Q: What stands out on this target is an acidic side chain in one of its strands, an aspartate that a single arginine of the binder reaches for. The target is a DUF2283 domain-containing protein from Methanobacterium, and the binder is a nanobody.
Target sequence: MVVKEFEIKEHYDPIADSLYIRIIDDYEYLESIDLGENVILDFDKNHVPVALEIVDASRKLNVNPFSLKRIVEVTMQIRIKEETIKLHANLSVPVHNKQLKKPVDITAVNDVDIPQIQTNFATA
Starting nanobody: QVQLVESGGGLVQAGGSLRLSCAASGRTSRIRVVGWFRQAPGKERESVAAISWIVGVAHYADSVKGRFTISRDNSKNTVYLQMNSLKPEDTAVYYCAAGGFGPSSSGEPYYYWGQGTQVTVSS

Predicted complex (target, then binder):
């Protein structure tokens, strides 16, 4: 299994309540897969996961939009195997002068023919 | 590139309704969000509503909640803004704007813009 590591950045859109997380490097977008649970995964032309969108993010994460604009850290692991796509992410957000970690965990069916890979992502 | 074309603006009496359309063409696979914005003369542009492209979840500015509805027709690559119970304060040029996921050179989520359509609400 190929393992890749990326640095990421996030952007929260309070108008749409969407949280976007992407690698900092330029990439050529190929396609998106809806993982369910308001989470969308993007792939580059080499079928490498490069970006994530969390829709309706304040409600999904039970986090005030104010805190989502002030995310401190994001870590994310995406493991693609023959039959499954697994995503685990942690977002650190400020609440009451402390940092709270908000996990996102998704297991989706891999019904596309994409190579097996594990990608690890972290904000600087 | 993505092109956005608004239509449906016009003159309407207070209390009336209009439906705006925003048709997207070009590389629409890069769209993740569509929003409606408005600008009245002498005022700053403000957000009105937004809808996620893939999931279809909508969000609204407080000033229009309960009166305006944003929706998407996947078969037509078109986003609508149904405006009910219109007030003179809603008079503005309405712009459709779309954004992508992770713009390559800008932090702005809305970077494709239409030319705008005038909405005028008379007393």
């Amino acid at each position: 299994m190929v393992v890749k590591e990326f640095e990421i950045k996030e952007h929260y859109d309070p108008i749409a309540d969407s949280l976007y997380i992407r690698i900092i490097d330029d990439y050529e977008y190929l396609e998106s897969i809806d993982l369910g649970e308001n989470v969308i995964l993007d792939f580059d032309k080499n079928h490498v996961p490069v970006a994530l969108e969390i829709v309706d993010a304040s409600r999904k994460l039970n986090v005030n939009p104010f805190s989502l604009k002030r995310i401190v850290e994001v870590t994310m692991q995406i493991r693609i195997k023959e039959e499954t796509i697994k995503l685990h992410a942690n977002l650190s957000v400020p609440v009451h002068n402390k940092q709270l970690k908000k996990p996102v965990d998704i297991t989706a069916v891999n019904d596309v023919d994409i190579p097996q890979i594990q990608t690890n992502f972290a904000t600087a | 590139q993505v092109q956005l074309v608004e239509s449906g603006g016009g003159l309407v009496q207070a209390g009336g309704s209009l439906r705006l359309s925003c048709a997207a063409s070009g590389r629409t696979s890069r769209i993740r969000v569509v929003g409606w914005f408005r600008q009245a003369p002498g005022k700053e542009r403000e957000s009105v509503a937004a809808i996620s492209w893939i999931v279809g979840v909508a969000h609204y500015a407080d000033s229009v909640k309960g009166r305006f509805t944003i929706s998407r027709d996947n078969s037509k690559n078109t986003v609508y803004l149904q405006m009910n119970s219109l007030k003179p304060e809603d008079t503005a040029v309405y712009y459709c704007a779309a954004g992508g996921f992770g713009p390559s050179s800008s932090g702005e989520p809305y970077y494709y813009w239409g030319q705008g359509t005038q909405v005028t609400v008379s007393s």
Which residues are these, and what surrounds them?

A: The aspartate is the target's Asp42, and the arginine is the binder's Arg32, in CDR1. Arg32 also forms a salt bridge with target Glu53, hydrogen bonds to target Ser32 and packs against target Tyr20. Beside this charged patch lies a greasier one. Binder Ile54 and Val55, in CDR2, cover target Ile40, while binder Phe37, Ser47 and Ala50 lean on target Ile15. In CDR3, Phe101 rests on target Tyr20 and Tyr110 hydrogen bonds to target Asp13. Residues are numbered sequentially along each chain. The structures are modelled, and every effect on binding is read from a computed interface score, not from an experiment.

Q: The starting nanobody is the first baseline. One step makes two CDR2 changes, Ile54Arg and Val57Leu. What follows?

A: The pair is expected to hurt affinity badly, so the baseline stays. Ile54 packs on target Ile40, and Val57 on target Val55 and Asp56. With the changes, the model no longer settles on a way of docking, so no new contacts can be read. One likely reason is that arginine puts a charge where isoleucine met a hydrophobic neighbor.

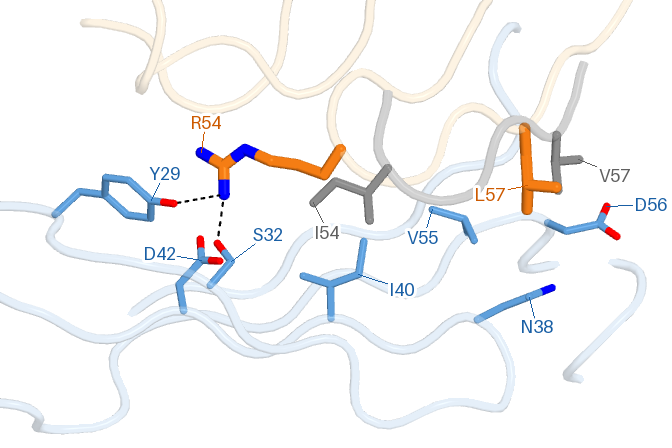
Ile54Arg and Val57Leu near target Ile40, Asp42, Val55 and Asp56, with the old side chains gray, the new ones orange and the target's residues blue. Here and below, any dashes link polar atoms that lie close in one sampled model; the text counts only contacts that most of the models share.

Q: The next step joins Val57Asn in CDR2 with Phe101Ser in CDR3. Is that better or worse than the baseline?

A: It is expected to reduce affinity by a wide margin, and the baseline is kept. Asn57 still packs on target Val55 and Asp56 and even gains a hydrogen bond to Asp56. Ser101, however, has only marginal contact with target Tyr20, where Phe101 packed firmly, and binder Tyr110 loses its packing on target Ile15. Serine is probably too small to fill the place of phenylalanine.

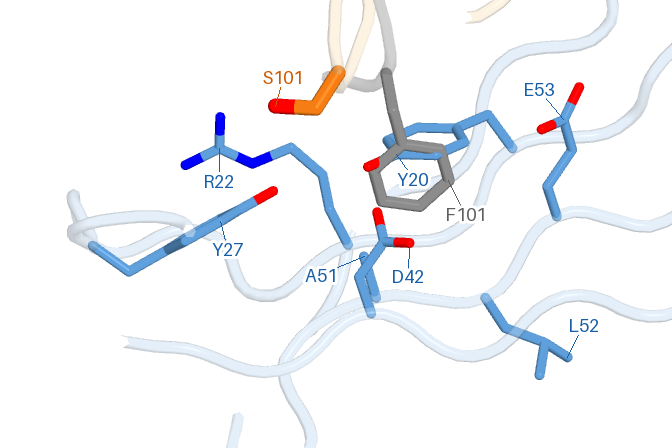
Phe101Ser near target Tyr20, Tyr27, Asp42 and Glu53.

Q: Now Ile54Gly and Val57Leu, both in CDR2. How does this pair do?

A: A large loss of affinity is expected, and the baseline is unchanged. The docking becomes uncertain, leaving no contacts to compare with the old packing on target Ile40, Val55 and Asp56. Glycine has no side chain to cover Ile40, which may be part of the problem, though Val57Leu is not tested alone.

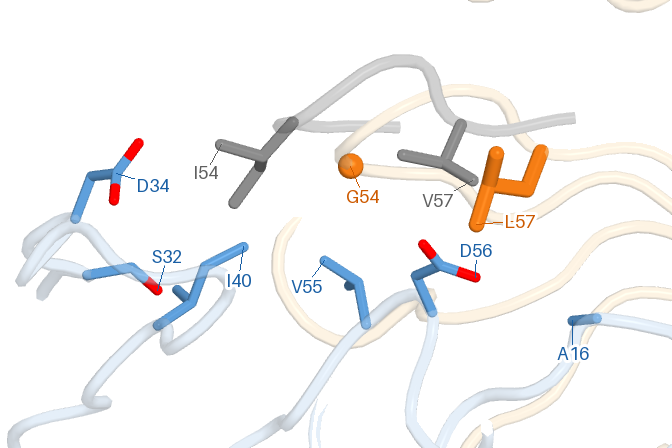
Ile54Gly and Val57Leu near target Ile40, Val55 and Asp56.

Q: The following step changes Ala50Trp and Ser52Met, again in CDR2. What is the prediction?

A: These changes are expected to hurt binding severely, and the baseline stands. Ala50 sits against target Ile15 and Ala16, and Ser52 against target Val55. The model finds no dependable arrangement for the variant. Tryptophan is far larger than alanine, so crowding is a plausible cause.

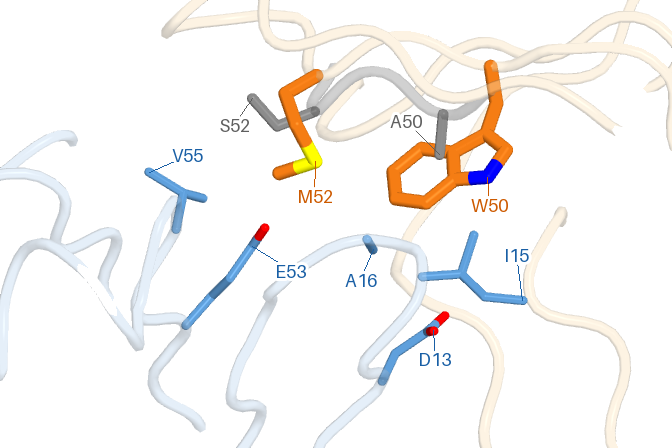
Ala50Trp and Ser52Met near target Ile15, Ala16, Glu53 and Val55.

Q: What about Arg32Asn in CDR1 together with Gly102Gln in CDR3?

A: Affinity is expected to drop greatly, so the baseline remains. Arg32 bridges to target Asp42 and Glu53, while Gly102 has no lasting contact with the target. The variant's placement is too uncertain to show what replaces them. Asparagine carries no charge to pair with the two acids, which may explain much of the loss.

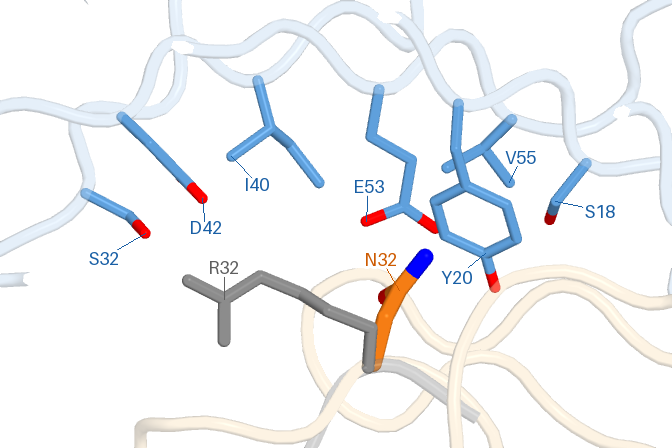
Arg32Asn near target Ser32, Asp42 and Glu53, laid onto the earlier design's pose.

Q: The next step brings Ile54Thr in CDR2 and Phe101Ile in CDR3. Does it help or hurt?

A: It is expected to hurt, and by a large amount; the baseline does not move. Ile54 loses its known place on target Ile40, and Phe101 its place on target Tyr20, because the modelled complex has no reliable docking. Threonine is more polar than isoleucine and so perhaps a poorer partner for Ile40. What Phe101Ile contributes cannot be separated.

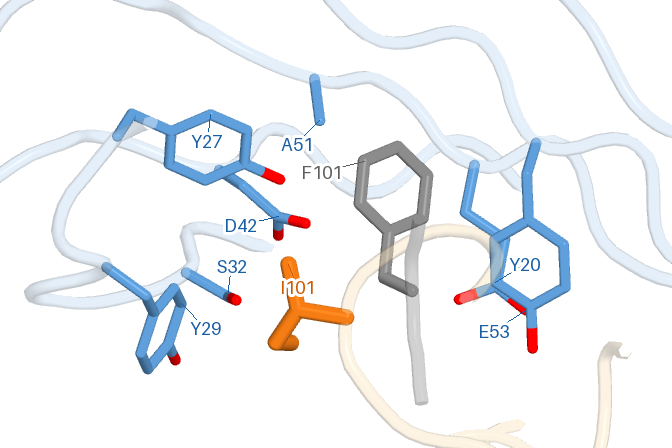
Phe101Ile near target Tyr20, Tyr27, Tyr29 and Asp42.

Q: Next come Ser29Trp in CDR1 and His59Ile in CDR2. What is expected?

A: A steep fall in affinity is expected, leaving the baseline as it is. Ser29 only grazes target Tyr29. His59 does more: its side chain hydrogen bonds to target Asp56 and to the backbone of target Ala16, and it packs on Asp17. No trustworthy contacts emerge for the variant. Isoleucine's side chain cannot form hydrogen bonds, a likely handicap here.

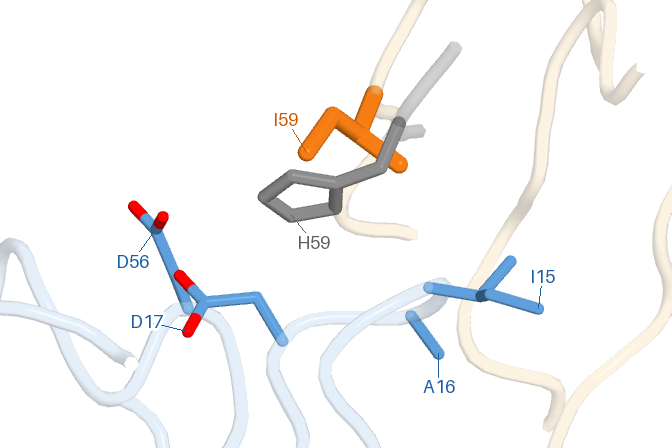
His59Ile near target Ala16, Asp17 and Asp56.

Q: Another step takes Arg32Leu in CDR1 and Phe101Met in CDR3. Where does that land?

A: Well below the baseline, which is retained: the pair is expected to reduce affinity strongly. Arg32 holds target Asp42 and Glu53, and Phe101 packs on target Tyr20, but the variant's docking is left unresolved. Leucine is uncharged, so it cannot replace the salt bridges. The part played by Phe101Met stays unknown.

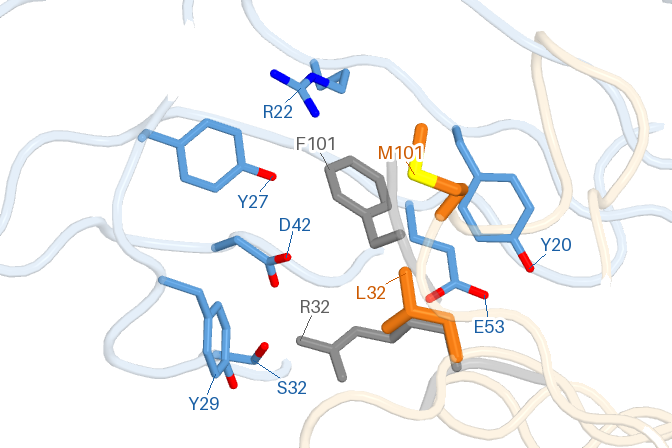
Arg32Leu and Phe101Met near target Tyr20, Asp42 and Glu53, laid onto the earlier design's pose.

Q: Suppose position 32 keeps a positive charge: Arg32Lys, with Gly100Pro and Gly107Ser in CDR3. What then?

A: The three changes are expected to hurt affinity greatly, and the baseline holds. Gly100 lies at the edge of target Tyr20 and Gly107 at the edge of target His11, both with only light contact. The model gives no firm placement for the new set. Lysine keeps the charge, so charge loss is not the reason; proline's stiffness in the CDR3 loop is one possibility.

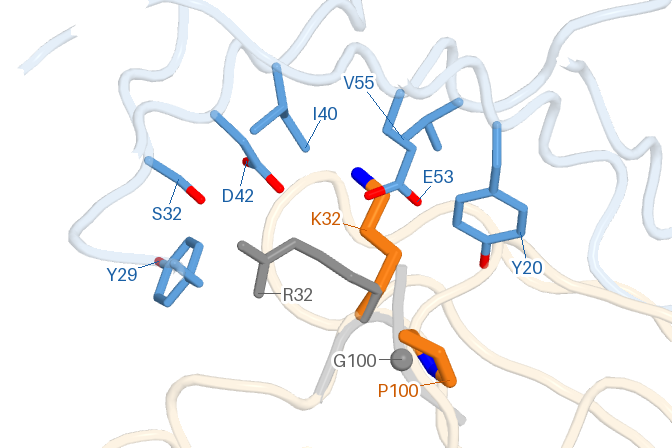
Arg32Lys and Gly100Pro near target Tyr20, Asp42 and Glu53, laid onto the earlier design's pose.

Q: Arg32Lys also appears with two CDR2 changes, Ser52Glu and Ile54Tyr. Does this set do any better?

A: No, a large reduction in affinity is expected, and the baseline carries on. Ser52 packs on target Val55 and Ile54 on target Ile40, and neither contact can be traced in the variant, whose docking is unsettled. Glutamate brings a negative charge close to target Glu53, and like charges repel, which may contribute.

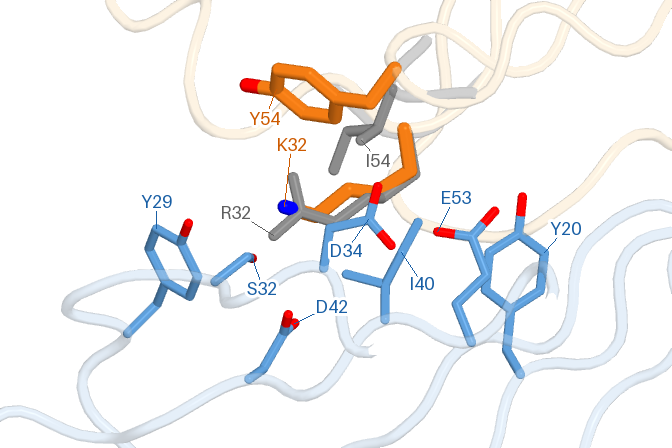
Arg32Lys and Ile54Tyr near target Ile40, Asp42 and Glu53, laid onto the earlier design's pose.

Q: Now Ser29Pro in CDR1 and Tyr110Asn in CDR3. What does this do?

A: It is expected to leave affinity about where it was, so the baseline is not replaced. Tyr110 gives up its hydrogen bond to target Asp13 and its packing on Ile15, and Asn110 makes no lasting contact. The binder shifts, though, and neighboring Tyr111 takes over the hydrogen bond to Asp13. That substitution probably offsets the loss, even as binder Ala50 comes away from target Ile15 and Ala16.

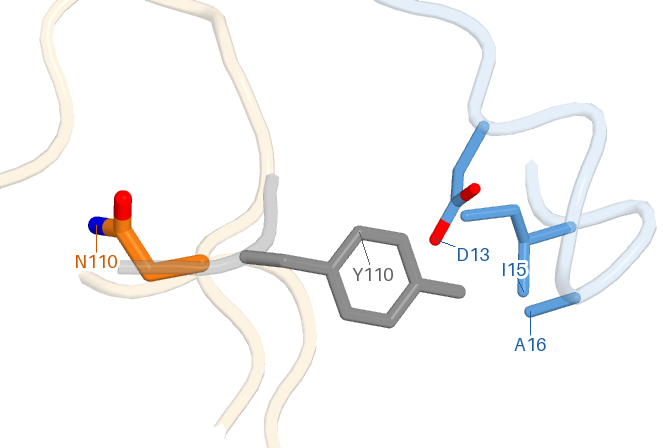
Tyr110Asn near target Asp13, Ile15 and Ala16.

Q: Three CDR3 changes come next: Phe101Arg, Gly107Leu and Pro109Gly. What is the outcome?

A: The set is expected to reduce affinity heavily, and the baseline stays in place. Phe101 packs on target Tyr20, while Gly107 and Pro109 brush target His11. No clear docking remains to show what Arg101 does. Leucine adds bulk beside His11, a possible cause, but the three changes are not separated.

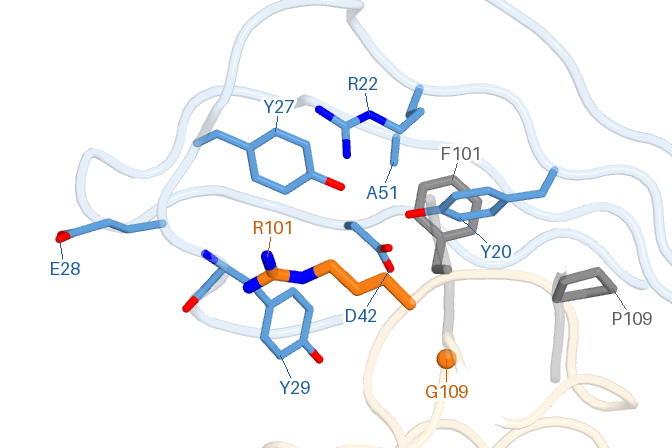
Phe101Arg and Pro109Gly near target Tyr20, Tyr27, Tyr29 and Asp42.

Q: Two acidic residues now enter CDR3, Pro103Glu and Ser105Asp. How do they fare?

A: They are expected to help, and the design carrying them becomes the baseline. Neither position has a steady contact with the target before or after the changes. The contacts therefore do not explain the gain.

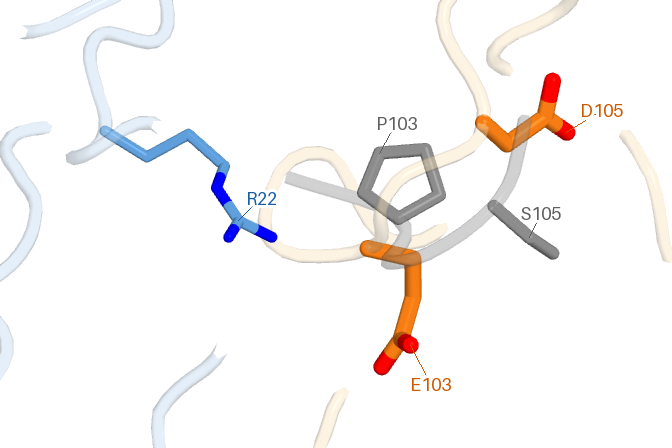
Pro103Glu and Ser105Asp near target Arg22.

Q: On that baseline, the next step makes Phe101Arg and Pro109Ser, both in CDR3. Better or worse?

A: Better: the pair is expected to enhance affinity, and it is carried forward. Phe101 packs on target His11 and Tyr20; Arg101 packs on target Tyr20 and Tyr29 instead. Ser109 keeps the packing on target Asp13 and adds a hydrogen bond to His11. Binder Glu103 now hydrogen bonds to His11 too. More polar contact around this histidine may account for the gain, but the two changes are not tested apart.

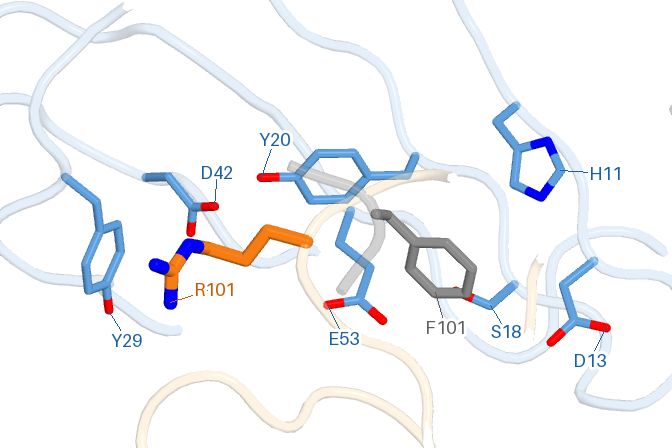
Phe101Arg near target His11, Tyr20, Tyr29 and Asp42.

Q: Next, Ser52Asp in CDR2 is combined with Glu103Ile and Gly107Leu in CDR3. What is predicted?

A: A large loss: this set is expected to hurt affinity, and the baseline keeps its place. Ser52 packs on target Val55, and Glu103 hydrogen bonds to target His11. The variant's docking cannot be pinned down. Isoleucine's side chain cannot make that hydrogen bond, which is one likely weakness among three untested individually.

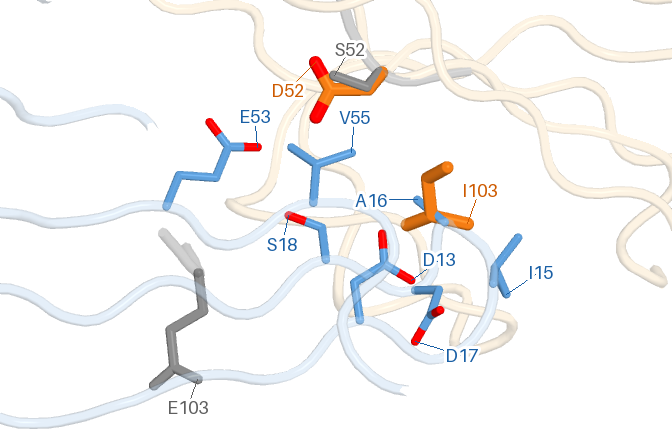
Ser52Asp and Glu103Ile near target Asp13, Ala16, Glu53 and Val55, laid onto the earlier design's pose.

Q: Then three asparagines together: Ser52Asn and His59Asn in CDR2, and Gly99Asn in CDR3. Do they help?

A: Yes, they are expected to enhance affinity, and they form the new baseline. Asn52 still packs on target Val55 and gains a hydrogen bond to target Glu53. Asn59 trades His59's hydrogen bond to target Asp56 for one to the backbone of Ile15, and Asn99 merely grazes Asp13. The binder shifts, and Arg32 now hydrogen bonds to target Ser18 rather than Ser32. The added polar contact at Glu53 may help, though no single change can take the credit.

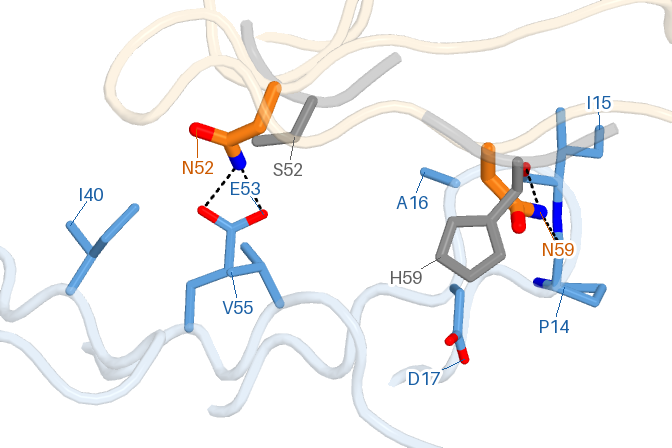
Ser52Asn and His59Asn near target Ile15, Ala16, Glu53 and Val55.

Q: From there, one step combines Ile54Lys in CDR2 with Arg101Gly and Glu103Arg in CDR3. What comes of it?

A: It is expected to reduce affinity by a large amount, so the baseline is kept. In that baseline, Arg101 forms salt bridges with target Asp42 and Glu53, and the backbone of Glu103 hydrogen bonds to target Arg22. Lys54 gains its own salt bridge with Asp42, and Arg103 reaches the backbone of target Glu10. Gly101, however, has no side chain to replace Arg101's bridges, and Ile54's packing on target Ile40 is gone. The new contacts apparently do not compensate.

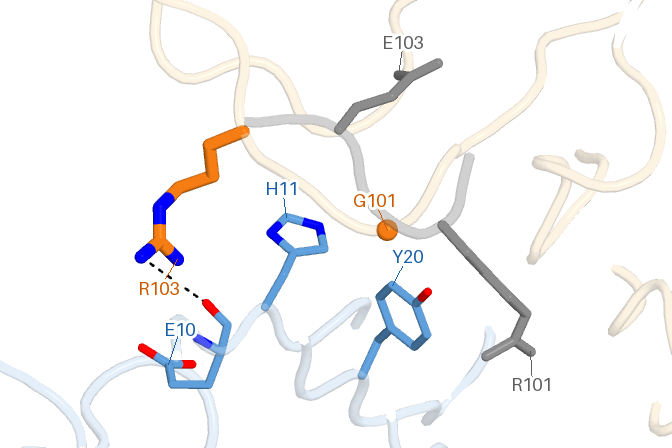
Arg101Gly and Glu103Arg near target Glu10, His11 and Tyr20, with the old binder laid onto the new pose.

Q: And His59's successor changes again, Asn59Arg in CDR2, alongside Ser106Arg in CDR3. What is the effect?

A: Essentially none is expected, and the baseline is retained. Arg59 forms a salt bridge with target Asp17 but loses Asn59's hydrogen bond to the backbone of target Ile15. Arg106, like Ser106, makes no steady contact. One gain and one loss may simply cancel.

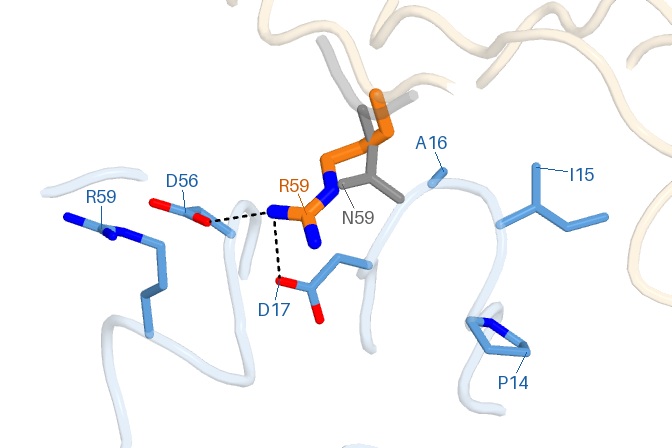
Asn59Arg near target Ile15, Ala16, Asp17 and Asp56.

Q: Which design is the overall best?

A: It is the one with the three asparagines, built on the earlier CDR3 changes. Compared with the starting nanobody, it carries Ser52Asn, His59Asn, Gly99Asn, Phe101Arg, Pro103Glu, Ser105Asp and Pro109Ser, and together these are expected to enhance affinity by a large amount.
Best design: QVQLVESGGGLVQAGGSLRLSCAASGRTSRIRVVGWFRQAPGKERESVAAINWIVGVANYADSVKGRFTISRDNSKNTVYLQMNSLKPEDTAVYYCAANGRGESDSGESYYYWGQGTQVTVSS

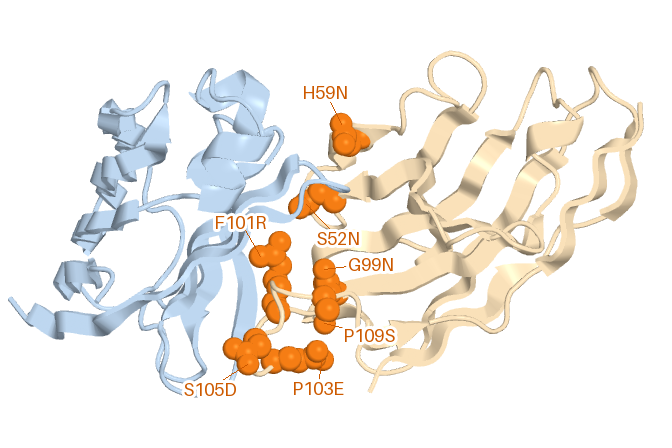
The whole final complex, target pale blue and binder pale orange, with the side chains that differ from the start as orange spheres.

Q: So what does this target want from a binder?

A: The predictions favor positive charge facing target Asp42 and Glu53. Arginine at binder position 32 looks important: asparagine, leucine and lysine all come with large expected losses, though never as lone changes. Arginine at 101 adds to that charge in the best design, but its benefit seems to depend on its companions.

Next to the acids, target Ile40 favors a hydrophobic side chain. Isoleucine at 54 is the safest choice, since arginine, glycine, threonine, tyrosine and lysine all appear in much weaker combinations. Val57 is also best left alone on present evidence, and small Ala50 suits the space by target Ile15 and Ala16.

At 52, asparagine belongs to a favorable set, while methionine, glutamate and aspartate belong to unfavorable ones; a neutral polar side chain near target Glu53 seems wise. Position 59 favors side chains that can hydrogen bond: asparagine does well in company, arginine is about neutral, and isoleucine sits in a poor pair. In CDR3, Glu103 and Ser109 go with the gains near target His11, whereas leucine at Gly107 twice accompanies large losses. Tyr110 seems replaceable when Tyr111 can reach target Asp13. Since most changes come in groups, these are leanings to test one at a time, not settled rules.